The surface covered by the binder was a largely helical patch on a HEPN domain-containing protein from a Poribacteria bacterium. It presented several tyrosines among leucine, proline, isoleucine and phenylalanine side chains, along with polar and charged groups. The binder was a 70-residue minibinder that met this patch with three strands and a helix.

Target sequence: MMLTWQQWMNKSQASMTAARNSLMAEDLAAAVSRAYFAAFQAVTGILIKRGDKPNPATGNWGHTGTQNQFTVLIRQIRSKQRRLRQARQHFRNLYLARPYADYGDDSIFTTNTVEQLVRQAGQVVSLMQRLIEDGDI

Starting binder sequence: EKEEKLIFEEENFKIFMRRDGNHLFIKILFSDDGSEESRELYEDHKDFLRKFGENDKDIHVKIKDEDLDQ

Structure prediction before any mutation:
């Protein structure tokens, strides 16, 4: 039920690998879905490492709740503010894109758009790892 | 593909999408609960879809807002 922050960060890395593999296979919907989960899982790990209490039934804050909690978190961190604001926007882009990823056979996404979204997810995940490494969380 | 499909649902917020050729008709139902977070999310969705439809490809996005009946 309750995963550790390390387990969440590990899940995030696996999702990043899956997103990149899906993109290489030109499975654009899968790439977007995996990219979103990578960012979601990394942010969830950060929130848990900070000591925040998730919903005990699910072990997380849900899609919208995680967005809201991340926005609150980054206002409290005194370093890396430009990169954190950028990561907030990237995480929001991925969250906003998610509902459209699995609409039938007709995706609204192009390869170029999905490449950008996967890259943005990588930047979010990398920054979350950097926060941990630098002791900012 | 003529039928609307519910693609996103949260407590204050629903998105339906229907595709007709190169047109995507998106209907957003929103219940304003007065919170800045809910309104910001609603506006972010509209901005995302508007930018996406203006800057991408052969797909034309049309957005319609409606009040969420609760």
């Amino acid at each position: 039920m309750m995963l550790t922050w390390q387990q969440w960060m590990n899940k995030s890395q696996a999702s990043m690998t899956a997103a990149r593999n899906s993109l290489m296979a030109e499975d654009l919907a899968a790439a977007v879905s995996r990219a979103y989960f990578a960012a979601f899982q990394a942010v969830t790990g950060i929130l848990i490492k900070r000591g925040d209490k998730p919903n005990p039934a699910t072990g997380n804050w849900g899609h919208t709740g995680t967005q809201n909690q991340f926005t609150v978190l980054i206002r409290q961190i005194r370093s890396k503010q430009r990169r954190l604001r950028q990561a907030r926007q990237h995480f929001r882009n991925l969250y906003l894109a998610r509902p459209y990823a699995d609409y039938g056979d007709d995706s609204i996404f192009t390869t170029n758009t999905v490449e950008q979204l996967v890259r943005q997810a990588g930047q979010v995940v990398s920054l979350m790892q950097r926060l941990i490494e630098d002791g900012d969380i | 593909e003529k039928e609307e499909k519910l693609i996103f649902e949260e407590e204050n917020f629903k998105i339906f999408m229907r595709r007709d050729g190169n047109h995507l008709f998106i209907k957003i139902l929103f219940s304003d609960d007065g919170s800045e977070e809910s309104r910001e999310l609603y506006e972010d969705h509209k901005d995302f879809l508007r930018k996406f439809g203006e800057n991408d490809k052969d797909i034309h996005v049309k957005i319609k807002d409606e009040d969420l009946d609760q």

All structures and effects on binding described here came from a prediction model, so they are plausible estimates rather than measurements. Each mutant was compared with the parent sequence, meaning the best design up to that point. Residues belong to the binder unless identified as the target's.

In the starting model, I7, M17, F48 and L49 gathered around target Y100, while D44, H45 and F48 lay against target L96. F52 covered target I108 and F109, and D44 formed a salt bridge with target R92.

The first mutation, D56P, was predicted to be neutral. Neither aspartate nor proline made a lasting contact with the target from this loop position, which may explain why removing a charge and restricting the backbone mattered little. The starting design remained the parent sequence.

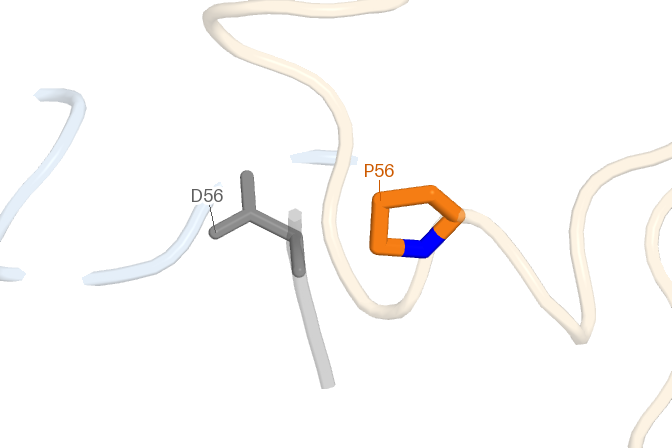
D56P is shown with no target residue near enough to draw; in the close-ups, old side chains are gray, new ones orange and target residues blue. Here and below, any dashes link polar atoms that lie close in one sampled model; some don't hold up in repeat predictions, and the text doesn't count them.

The double mutant L41W/F48E was predicted to be strongly deleterious. In the parent's helix, L41 rested on target Y95, and F48 on target L96, A97 and Y100. The mutant could not be placed reliably on the target. Burying a carboxylate in a nonpolar patch is costly, and tryptophan might have crowded the leucine's site, but the two effects could not be separated.

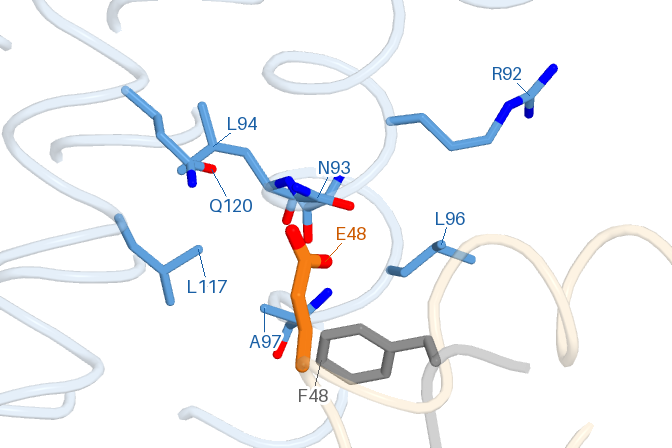
F48E is shown with target R92, N93, L94, L96 and A97.

K57L had a neutral predicted effect and was not kept. The loop lysine had no consistent partner, and leucine only grazed target I108, probably burying too little surface to matter.

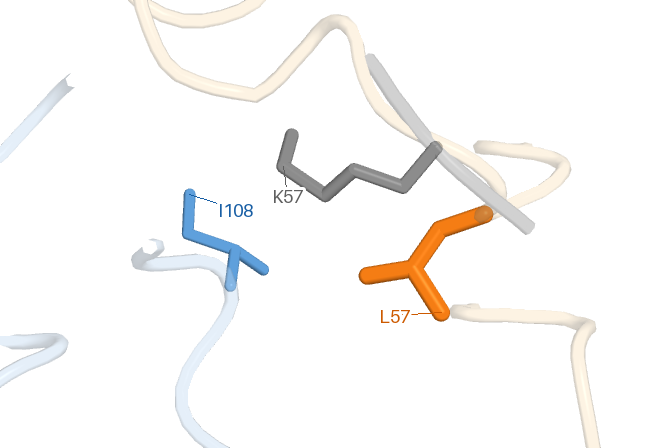
K57L is shown beside target I108.

R19K/I26V was predicted to be beneficial. On the second strand, R19 had only brushed target D106 and S107, whereas K19 lay against target Y103 and made a backbone hydrogen bond with it. On the third strand, the shorter V26 gave up a marginal contact with target Y100, and elsewhere I7 lost touch with target Y103. The lysine's new interactions offered a plausible explanation, although neither mutation was tested alone. Both entered the parent sequence.

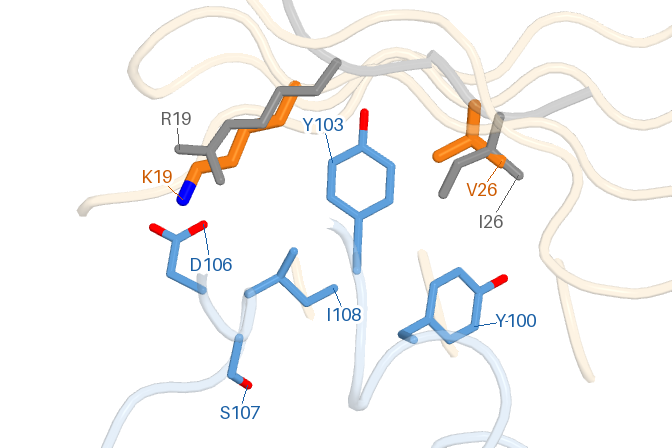
R19K/I26V is shown with target Y100, Y103, D106, S107 and I108.

For F48L/F52L, the prediction was deleterious. The two helix phenylalanines had together covered target L96, A97, Y100, I108 and F109, and with leucine at both positions no dependable binding arrangement emerged. Removing two rings at once may have left too little packing, but the result did not show whether both were needed.

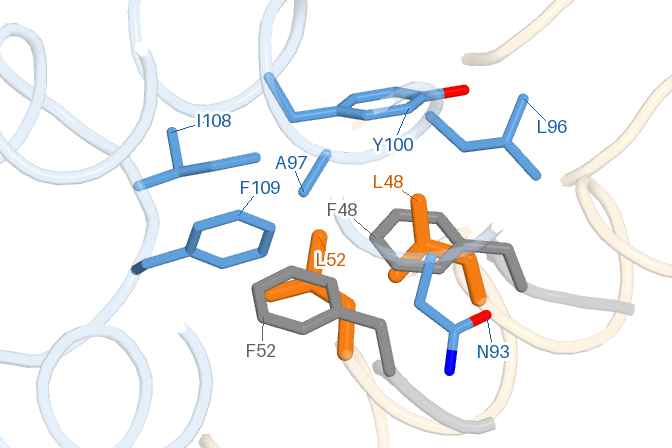
F48L/F52L is shown with target L96, A97, Y100, I108 and F109.

R18P/H45R was predicted to be severely deleterious. R18 had made only a glancing contact with target Y103, and H45 had rested on target L96. The mutant's placement was too uncertain to assign new contacts. Proline, which lacks a backbone amide hydrogen, could have disturbed the second strand, or the long, charged arginine could have fitted poorly beside the target leucine.

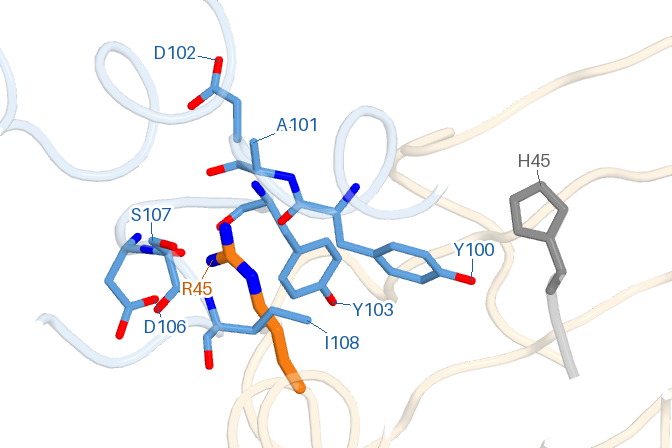
H45R is shown with target residues including Y100, Y103, D106 and I108.

A strongly deleterious effect was also predicted for D44V/L49Y, and the modelled complex was again unreliable. Valine could not preserve the salt bridge from D44 to target R92, while tyrosine put a larger ring where L49 had met target Y100. Lost charge pairing, crowding or both could have been responsible.

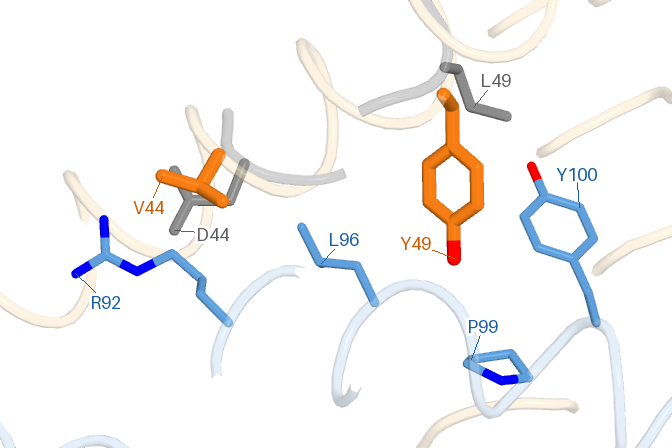
D44V/L49Y is shown with target R92, L96, P99 and Y100.

The single mutation M17H was predicted to be deleterious. From the second strand, methionine had reached target Y100, Y103 and I108, whereas histidine met only target G104. The binder shifted, and new contacts from K5, I7 and F8 did not compensate. A flexible, nonpolar chain apparently suited this site better than a rigid, polar ring.

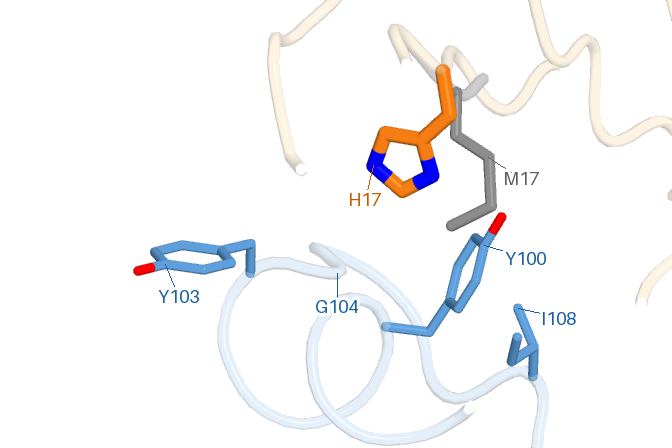
M17H is shown with target Y100, Y103, G104 and I108.

E37Y was strongly deleterious in the prediction. The helix glutamate had formed a hydrogen bond with target N68, and the tyrosine mutant had no trustworthy position on the target. Losing that bond or adding bulk may have contributed, although one contact hardly explained so large an effect.

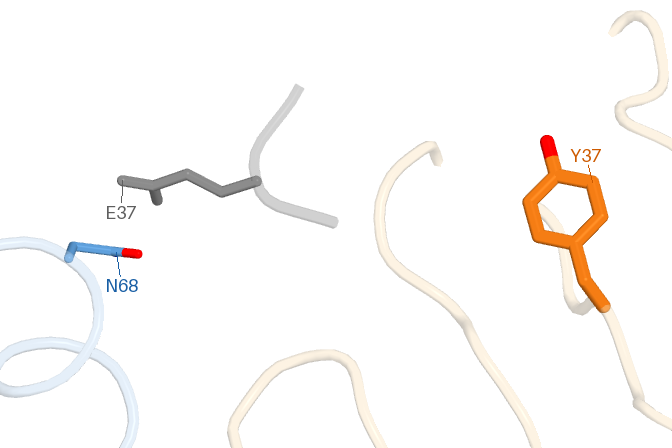
E37Y is shown beside target N68.

F8L/D56N was predicted to be strongly beneficial. Locally, little changed: L8 lay against target P99 as phenylalanine had, and N56, like aspartate, only skimmed target T110. Elsewhere, E10 gained a hydrogen bond to target Y95 and a salt bridge with target R98, E37 settled against target N68, and M17 lost target I108. A smaller residue at position 8 might have let the first strand sit more favorably, but the gain could not be assigned to either mutation. Both were carried forward alongside R19K/I26V.

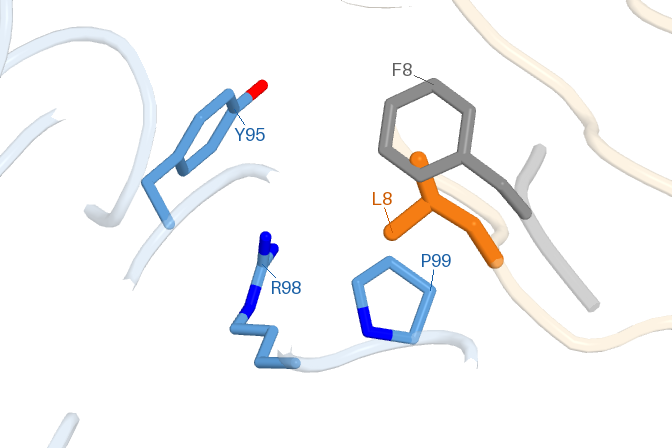
F8L is shown with target Y95, R98 and P99.

The truncation L49A was predicted to be neutral. Alanine kept only a trace of the leucine's contact with target Y100, and F48 lost target F109. Meanwhile, E10 gained a hydrogen bond to target T64, and K19 gained polar interactions with target D105 and S107. These may have offset the lost packing, or the leucine may have contributed little. The parent sequence retained L49.

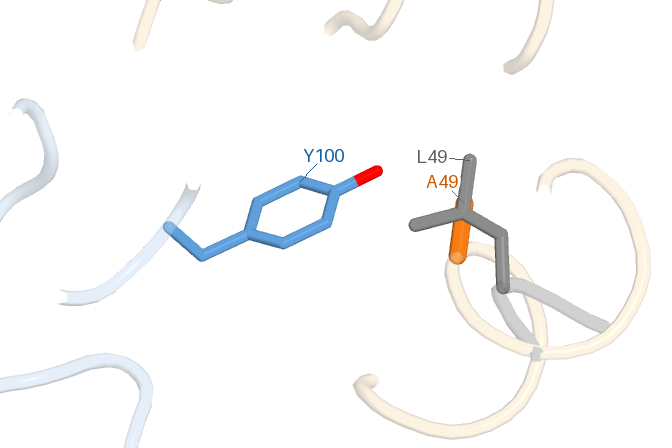
L49A is shown beside target Y100.

K5M/L49F was predicted to be highly deleterious. Both positions kept their partners, with M5 on target Y103 and F49 on target Y100. However, I7 lost target P99, and E10 and H45 lost hydrogen bonds to target Y95. A larger residue at position 49 may have displaced neighboring parts of the interface, which would fit the results with alanine and tyrosine, but a cost from K5M could not be excluded.

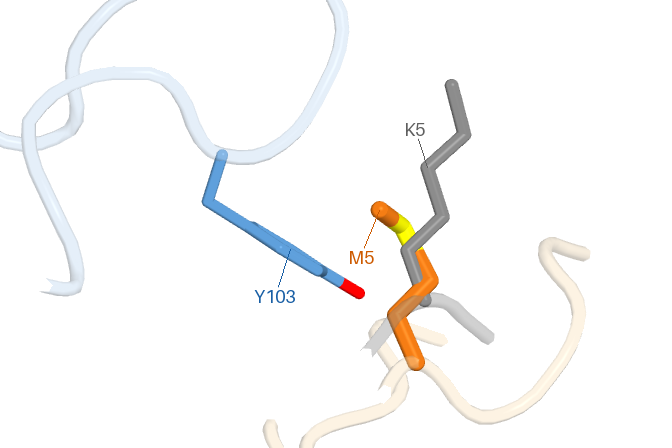
K5M is shown beside target Y103.

On its own, F52L was predicted to be beneficial. In this parent, phenylalanine contacted only target I108, whereas leucine reached both target I108 and F109, suggesting that the branched side chain fitted better. M17 regained target I108, K19 lay against target D105, and E10 bonded to target T64, although several contacts disappeared, including the salt bridge from E10 to target R98. F52L joined the parent sequence. The result cast suspicion on F48L in the earlier F48L/F52L mutant, though the background had since changed.

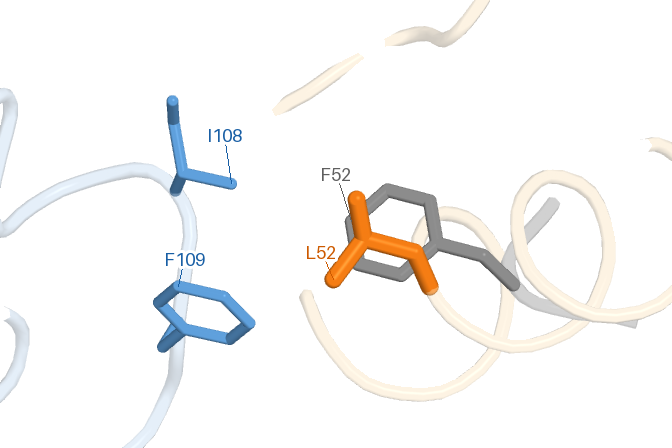
F52L is shown with target I108 and F109.

For K19I/L41V, the predicted effect was strongly deleterious, and the binder's position became uncertain. Isoleucine could replace neither the lysine's salt bridge with target D105 nor its hydrogen bond to target S107. Valine, which is shorter than leucine and less favorable in a helix, might also have weakened packing against target R92 and Y95.

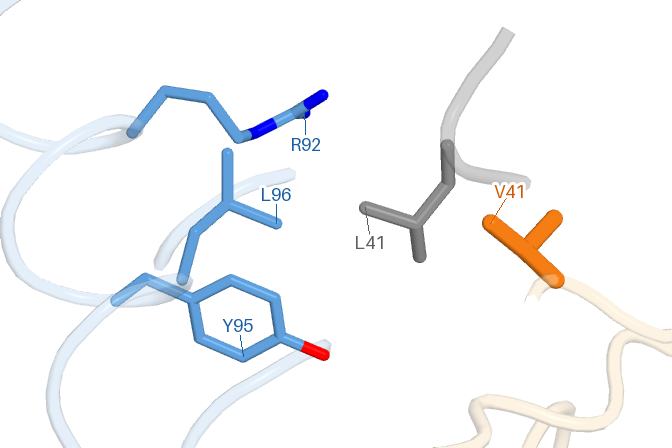
L41V is shown with target R92, Y95 and L96.

F48V was predicted to be deleterious. Valine still touched target L96 and Y100 but no longer reached target A97. M17, K19 and L41 each lost a packing contact, and gains at E10 and H45 did not make up the difference. This single mutation suggested that position 48 needed a large nonpolar side chain, consistent with the double mutants containing glutamate or leucine there.

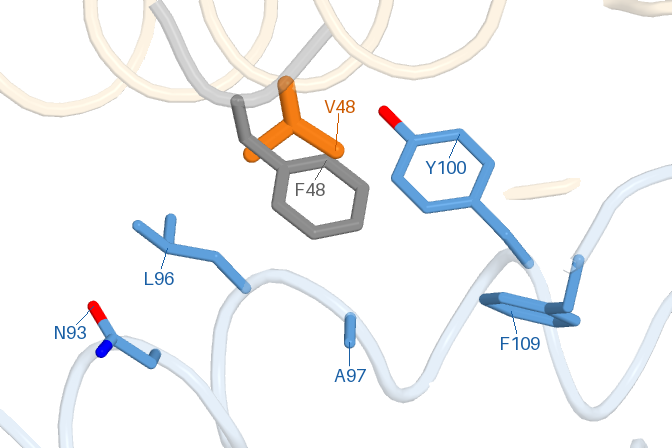
F48V is shown with target N93, L96, A97, Y100 and F109.

The combination M17L/F48V was predicted to be strongly deleterious. V48 again missed target A97, and L17 kept target Y103 but lost target Y100 and I108. K19 also moved from target D105 and S107 to target Y103. Because F48V alone had cost less in the same parent, M17L probably added to the damage, perhaps because leucine lacked methionine's reach.

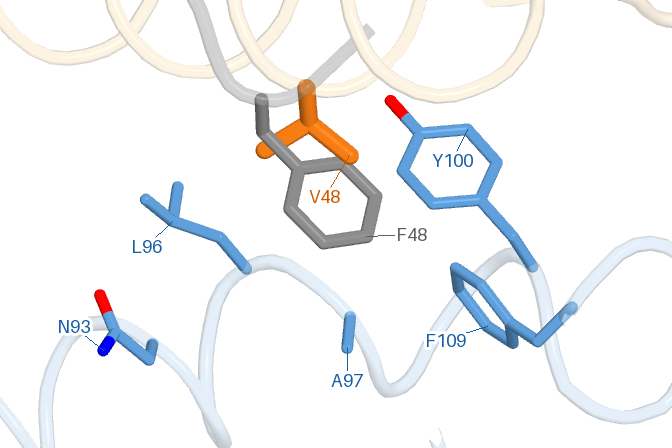
The F48V mutation of M17L/F48V is shown with target N93, L96, A97, Y100 and F109.

N56Y had a large deleterious effect in the prediction. In this parent, the loop asparagine formed hydrogen bonds to the backbone of target S107 and I108 and rested on target T110. Tyrosine exchanged these for a hydrogen bond to target T113, and M17 lost target I108. The small amide apparently fitted against the target backbone where a ring could not. D56P had presumably been tolerated because the starting aspartate had no such bonds to lose.

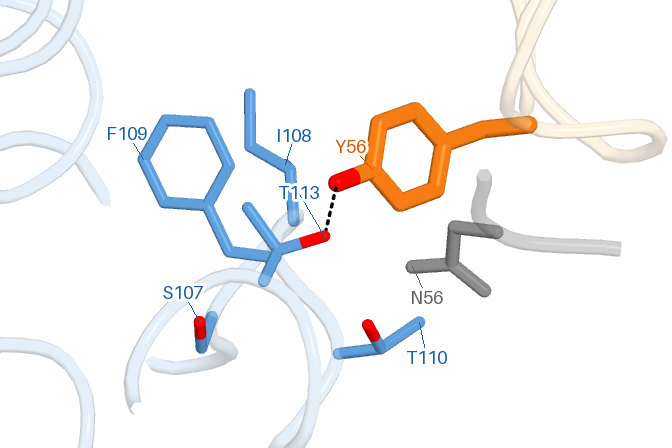
N56Y is shown with target S107, I108, F109, T110 and T113.

E10Y/H45Q was predicted to be strongly deleterious. Y10 lay against target T64 without the glutamate's hydrogen bond. Q45 kept target L96 and added packing and a hydrogen bond with target Y100, while D44 lost its contact with target L96. Removing the carboxylate at position 10 was one possible cause, but the contacts did not clearly account for the size of the effect.

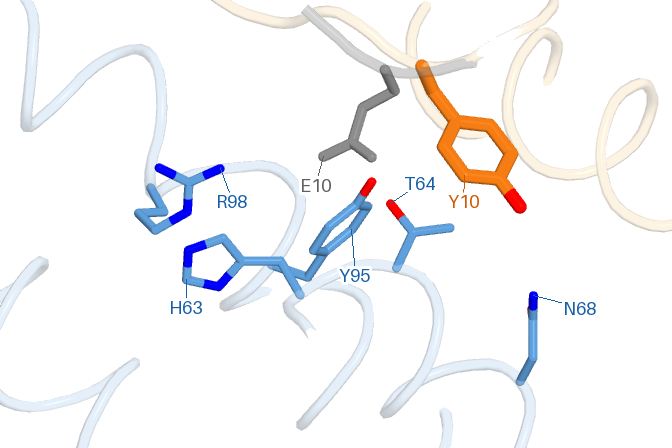
E10Y is shown with target H63, T64, N68, Y95 and R98.

The best design overall therefore carried F8L/R19K/I26V/F52L/D56N. It was predicted to be far better than the starting binder, and its interface was modelled with confidence.

Final binder sequence: EKEEKLILEEENFKIFMRKDGNHLFVKILFSDDGSEESRELYEDHKDFLRKLGENNKDIHVKIKDEDLDQ

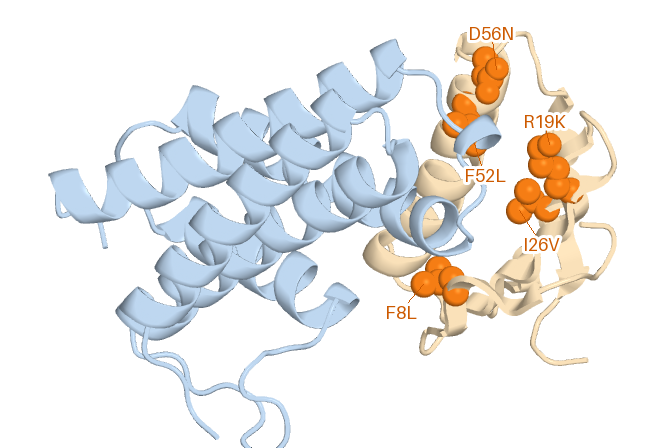
The whole final complex is shown with the target in pale blue, the binder in pale orange and the side chains that differ from the start as orange spheres.

Taken together, the predictions favored closely fitted nonpolar packing across target L96, A97, P99, Y100, Y103, I108 and F109. The clearest preferences were for a large aromatic ring at binder position 48, flexible methionine at 17 and leucine at 52, with I7 and L8 covering target P99. Around this core, they favored a small amide at 56 for the backbone of target S107 and I108. With less certainty, because the evidence came from double mutants, they also favored lysine at 19 near target D105, glutamate at 10 near target T64, aspartate at 44 opposite target R92, and retention of L41 and H45. The changes to avoid were smaller or charged residues at 48, histidine or leucine at 17, tyrosine at 37 or 56, and probably aromatic residues at 49, where even alanine sufficed.